A leucine near the C-terminus of the sulfur carrier protein ThiS sits in a loop beside a largely nonpolar stretch of strands, and four side chains of an 85-residue minibinder gather around it.

The target sequence is: MTILLNGEEREIPAGMTVGELLRSLGLGGKPVAVERNLEVVPLAKHAETGLQAGDRLEIVTLVGGG

The starting binder is: SEEEAKGIIATVAKYVDDPEELGGMLFNFGEAMDVPDDTVKEVVKEERPDLYEEFVEELEEAKKNPSKNAAEDLKKIADVLEAAQ

This leucine, the target's Leu62, meets Phe29 and Met33 from the binder's helix 2 and Ile77 and Leu81 from its helix 5. Helix 5 also reaches the target's Glu35 and Glu58. All structures and effects on binding described here come from computation rather than experiment. Each round mutates the template, the best binder so far, and is compared with it.

## Round 1: F29W, A32R, M33L

With F29W, A32R and M33L in helix 2, predicted affinity falls sharply. In the template, Phe29 and Met33 cover the target's Leu62, while Ala32 rests on target Ala33 and shares a backbone hydrogen bond with target Leu43. The variant cannot be placed reliably, perhaps because its larger side chains prevent this close approach.

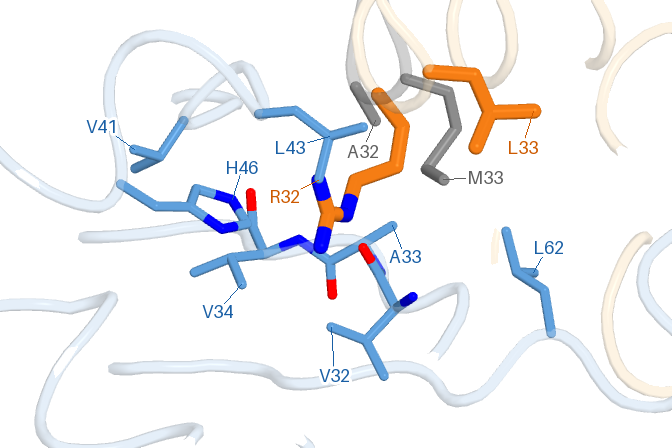
A32R and M33L, overlaid on the template's pose, with old side chains gray, new ones orange, and target residues including Ala33, Leu43 and Leu62 blue. The close-ups each come from a single predicted structure, whose polar contacts are dashed; a bond that most other predictions lack is treated as absent in the text.

## Round 2: F29Y, A32L

F29Y and A32L are predicted to impair binding severely, and again no dependable complex emerges. Tyrosine adds a hydroxyl to the ring that lies against the target's Leu62, and leucine needs more room than alanine beside target Ala33. Either could be responsible.

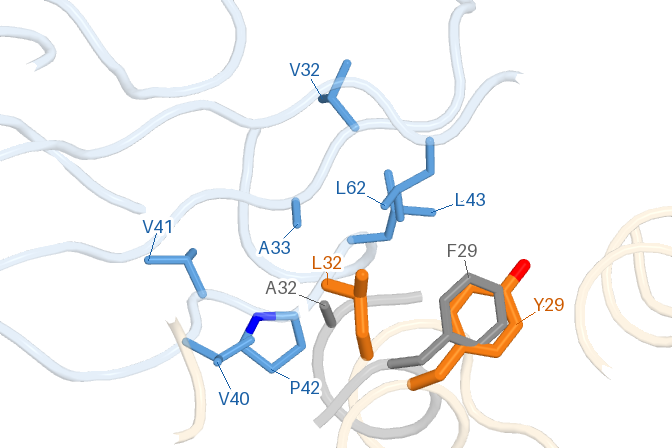
A32L and F29Y near target Ala33, Leu43 and Leu62.

## Round 3: E4S, K75L

The pair E4S and K75L is computed to be unfavorable. Binder position 4, in helix 1, has no stable target contact. On helix 5, Leu75 keeps the lysine's contact with target Val60 but cannot form its salt bridge to target Glu58, the likely source of the loss.

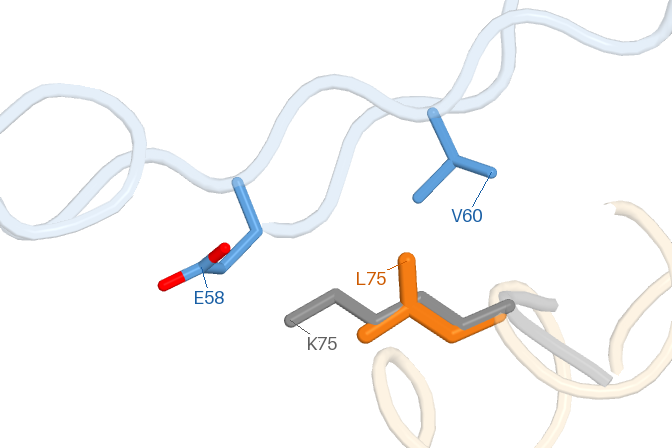
K75L beside target Glu58 and Val60.

## Round 4: M33F, A71R

Predicted affinity falls with M33F and A71R. The binder's Phe33 trades target Leu43 for Val32 and Ala33. Its Arg71 keeps a backbone hydrogen bond to target Glu35 but stops packing against that residue. The binder also loses Ala70's hydrogen bond to Glu35 and Lys75's salt bridge, so the cost may be spread over both helices.

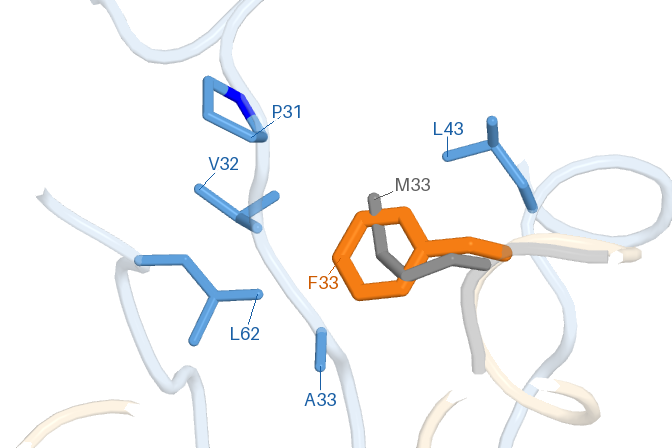
M33F among target Pro31, Val32, Ala33, Leu43 and Leu62.

## Round 5: E3N, A32M, K75I

Together, E3N, A32M and K75I are predicted to be very harmful, leaving the binder's placement uncertain. Its Glu3 has no stable contact to lose. More plausibly, methionine crowds the approach to target Ala33, while isoleucine removes the charge that pairs with target Glu58.

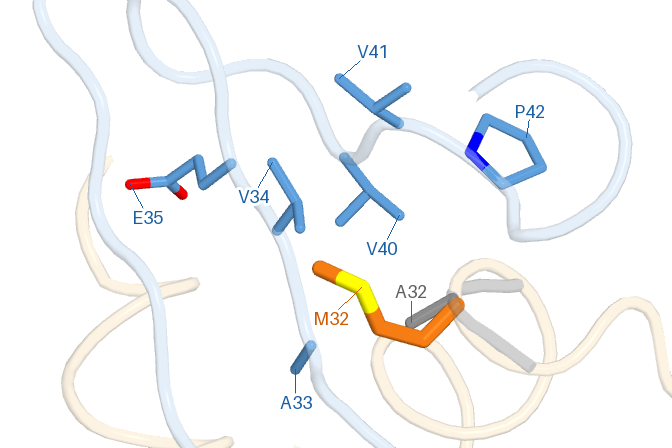
A32M near target Ala33, Glu35 and Val40.

## Round 6: E31L, A70P

With E31L and A70P, predicted affinity rises, and both enter the template. On helix 2, Glu31 only grazes the target's Val40 and Pro42, whereas Leu31 settles against Val40. On helix 5, Pro70 lacks an amide hydrogen and gives up alanine's backbone bond to target Glu35, but its ring meets target Leu38 and Val40. Better coverage of this nonpolar loop probably outweighs the lost bond.

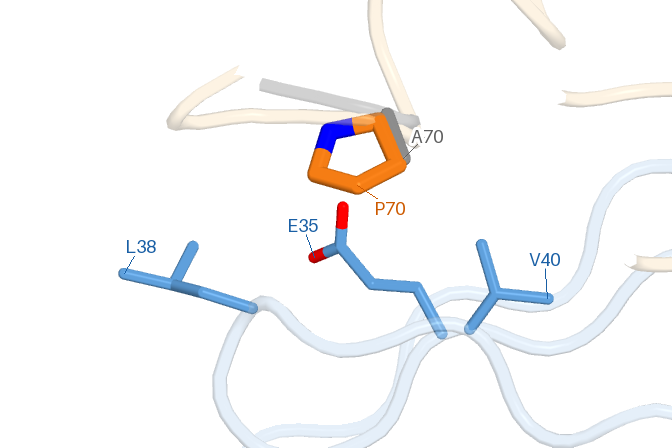
A70P beside target Glu35, Leu38 and Val40.

## Round 7: A32V, L74K

A32V and L74K are computed to be strongly unfavorable, with no trustworthy bound arrangement. Both original residues touch the target's Ala33, and Leu74 also covers target Val60. Valine may be too broad for alanine's place, and lysine would bring a charge onto a nonpolar surface.

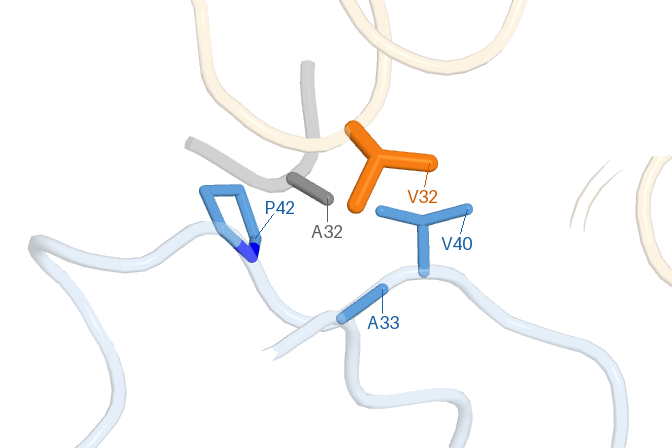
A32V near target Ala33, Val40 and Pro42.

## Round 8: L31I, L81N

Predicted affinity falls steeply with L31I and L81N. The binder's Ile31 still lies against target Val40. On helix 5, however, Asn81 only brushes target Leu62 and Val63, which leucine covers. Losing this hydrophobic contact seems the larger problem, despite a new hydrogen bond from binder Gln85 to the backbone of target Gly64.

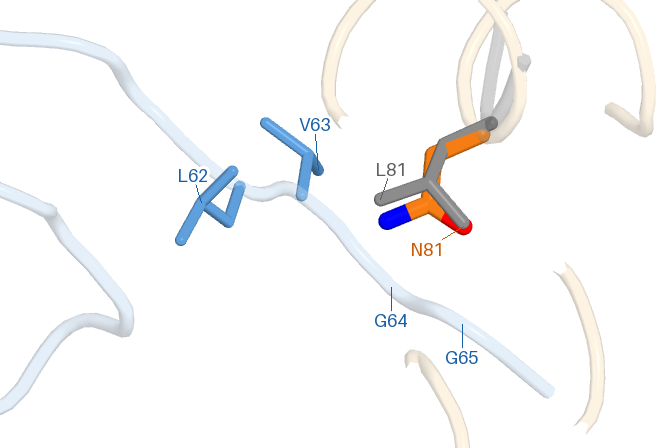
L81N beside target Leu62, Val63, Gly64 and Gly65.

## Round 9: N28L, L74M

N28L and L74M are predicted to impair binding. Binder position 28 stays at the fringe of target Val40, and Met74 meets target Ala33 and Val60 as leucine does. The contacts do not explain the loss, though methionine's flexible chain may fit less snugly.

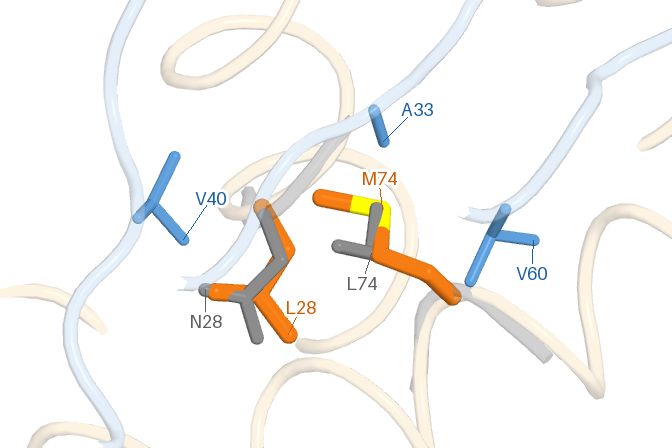
L74M and N28L with target Ala33, Val40 and Val60.

## Round 10: M33D, K68S

The combination of M33D and K68S is predicted to be highly harmful. The binder's Met33 lies against target Pro31, Leu43 and Leu62, whereas Asp33 scarcely reaches the surface. Binder loop position 68 skims target Leu38 either way, so a short, charged residue facing a hydrophobic patch is the likelier cause.

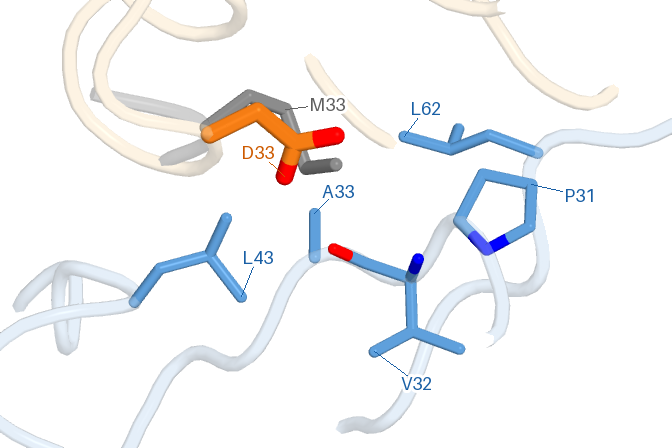
M33D among target Pro31, Leu43 and Leu62.

## Round 11: F27Y, E60A, N69H

F27Y, E60A and N69H are predicted to improve binding, and all three are carried forward. Binder positions 27 and 60, in helices 2 and 4, make no lasting target contact, and loop position 69 remains marginal to target Glu35 and Leu38. A hydrogen bond appears between binder Thr11 and the backbone of target Gly66, but the mutated residues' own contacts leave the gain unexplained.

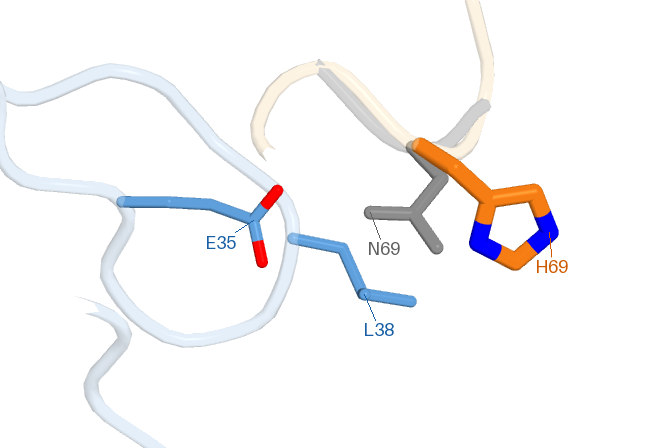
N69H near target Glu35 and Leu38.

## Round 12: A5P, I77V

A5P and I77V are computed to be favorable and join the template. Binder position 5, in helix 1, remains out of stable contact, and the smaller Val77 still meets target Leu62. The binder loses Thr11's recent hydrogen bond and a contact between its Leu81 and target Gly64, so the contacts offer no clear reason for the improvement.

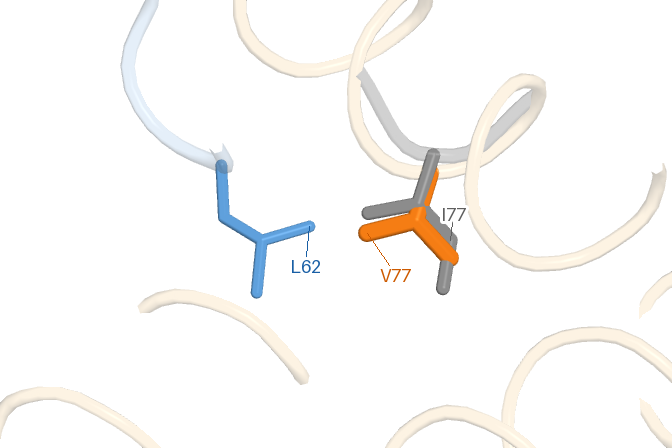
I77V beside target Leu62.

## Round 13: A32Y, L74F

With A32Y and L74F, predicted affinity falls markedly. Both rings add contacts: Tyr32 reaches target Val40 and hydrogen-bonds to target Glu35, while Phe74 gains target Val32 and Leu62. Yet the binder shifts, drawing its Phe29 and Met33 off target Leu62 and ending Asp34's packing against target Leu43. The extra bulk appears to win local contacts at the expense of overall fit.

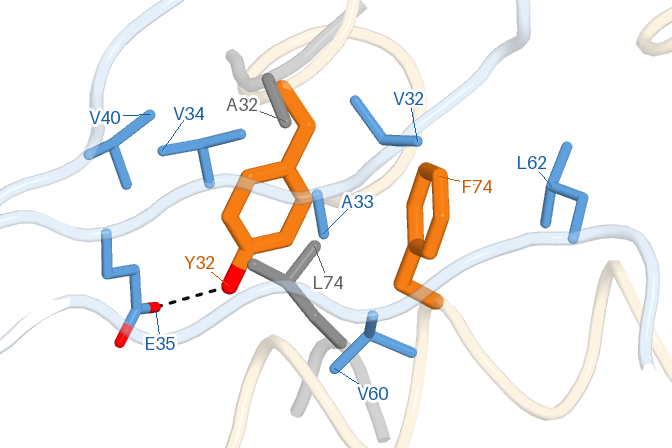
A32Y and L74F with target Ala33, Glu35, Val40, Val60 and Leu62.

## Round 14: L74I, K75W, Q85L

L74I, K75W and Q85L are predicted to be harmful. The binder's Ile74 retains target Ala33 and Val60, and its terminal residue 85 stays peripheral. Trp75 still covers target Val60 but replaces the salt bridge to target Glu58 with a hydrogen bond, possibly a poorer match for that negative charge.

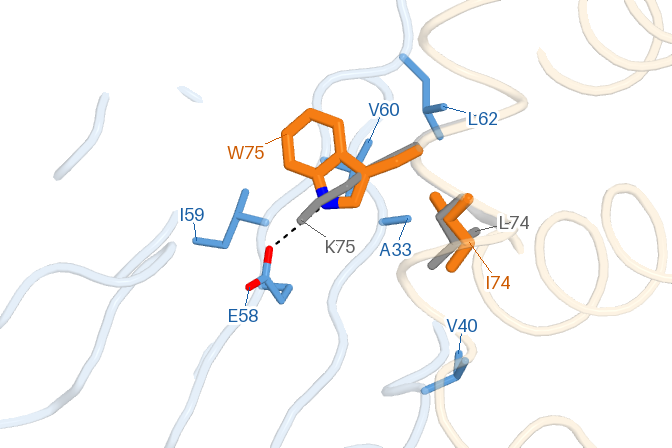
L74I and K75W near target Ala33, Glu58 and Val60.

## Round 15: M33L, E82R

Predicted affinity is essentially unchanged by M33L and E82R, and the template stays as it is. The binder's Leu33 meets target Leu43 and Leu62 just as methionine does, suggesting that either aliphatic chain can serve. On helix 5, Arg82 gains only glancing contact with target Thr61 and Val63.

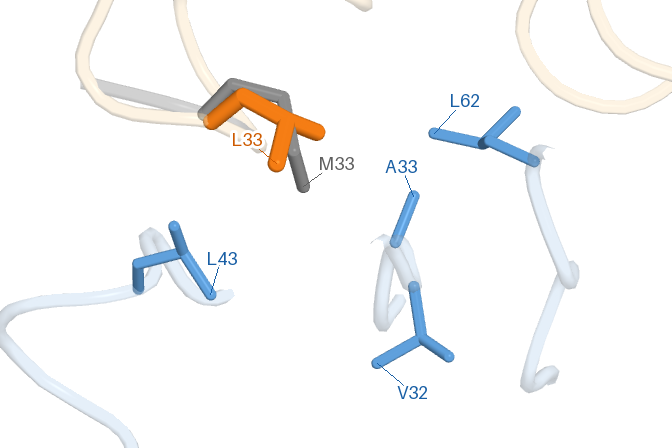
M33L beside target Leu43 and Leu62.

## Round 16: L31K, P70A, V77I

L31K, P70A and V77I are computed to be unfavorable. The binder's Lys31 and Ile77 keep their respective target partners, Val40 and Leu62, and its Leu81 regains target Gly64. Ala70 recovers the backbone bond to target Glu35 but gives up proline's packing against Glu35, Leu38 and Val40. As in round 6, the ring may be worth more than the bond, though neither round isolates it.

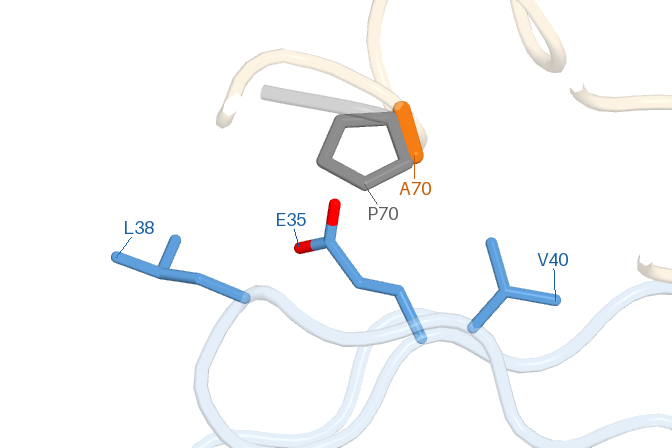
P70A with target Glu35, Leu38 and Val40.

## Round 17: A71E, E82R

A71E and E82R are predicted to impair binding. The binder's Glu71 preserves alanine's contacts with target Glu35 and Glu58 but puts a negative charge close to Glu35. Binder Arg82 has no stable contact and is also present in the neutral round 15, so repulsion is the likelier explanation. A new contact between binder Gln85 and target Gly65 does not compensate.

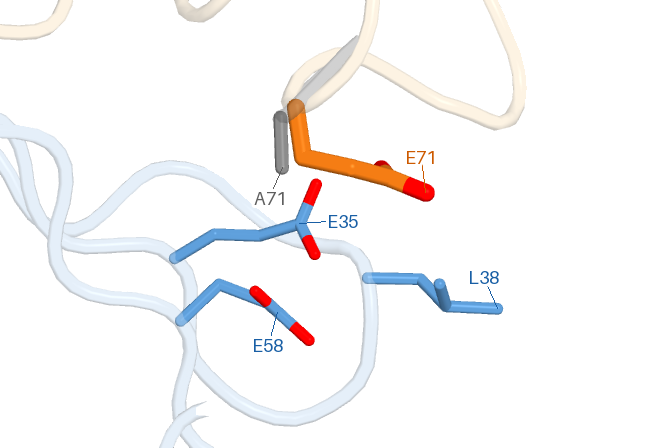
A71E near target Glu35, Leu38 and Glu58.

## Round 18: P70N, A71K

Predicted affinity falls greatly with P70N and A71K. The binder's Asn70 hydrogen-bonds to the backbone of target Leu38, but of proline's packing partners it keeps only Val40. Binder Lys71 forms a salt bridge with target Glu58, while Lys75 loses both that residue and target Val60. The new lysine seems to displace an existing interaction.

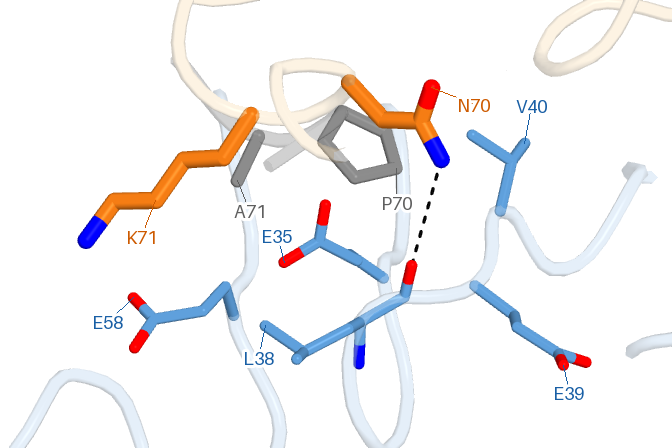
P70N and A71K with target Glu35, Leu38, Val40 and Glu58.

## The resulting binder

The best design is the template from round 12. It carries A5P, F27Y, E31L, E60A, N69H, A70P and I77V, and its predicted affinity is far above that of the starting binder.

Its sequence is: SEEEPKGIIATVAKYVDDPEELGGMLYNFGLAMDVPDDTVKEVVKEERPDLYEEFVEELAEAKKNPSKHPAEDLKKVADVLEAAQ

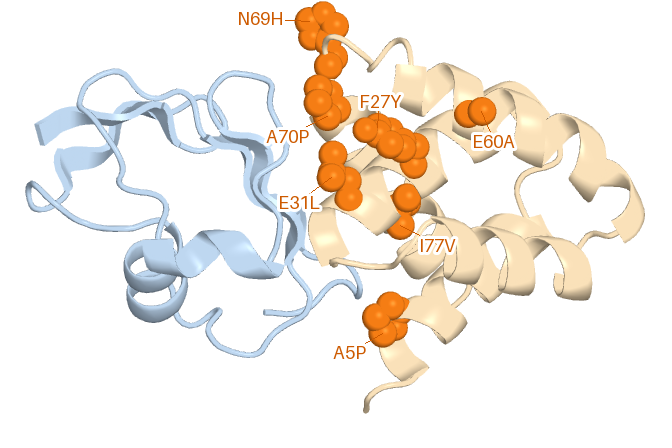
The whole complex, with the target pale blue, the binder pale orange, and side chains that differ from the start as orange spheres.

## What ThiS wants from a binder

The predictions favor two helices that present closely fitting nonpolar side chains, with a few polar links. Because every round changes several residues, individual preferences remain inferences.

On the binder's helix 2, they favor Phe29 against target Leu62, Leu31 against target Val40, and methionine or leucine at 33 against target Leu43 and Leu62. Alanine at 32 appears to let the two backbones meet without crowding, and every variant with a larger residue there fares far worse. Just past the helix, Asp34 hydrogen-bonds to the backbone of target Ala44.

On helix 5, they favor Pro70 against target Leu38 and Val40, a small, neutral Ala71 beside the two glutamates, and Leu74 over target Ala33 and Val60. Lys75 offers both a charge for target Glu58 and an aliphatic stem for Val60. Val77 and Leu81 complete the cover of target Leu62, with Leu81 also reaching target Val63.

The predictions disfavor bulk at binder position 32, short polar residues at 33 or 81, either charge at 71, and replacement of Leu74 or Lys75. An added hydrogen bond or salt bridge is not expected to help when it dislodges contacts already in place.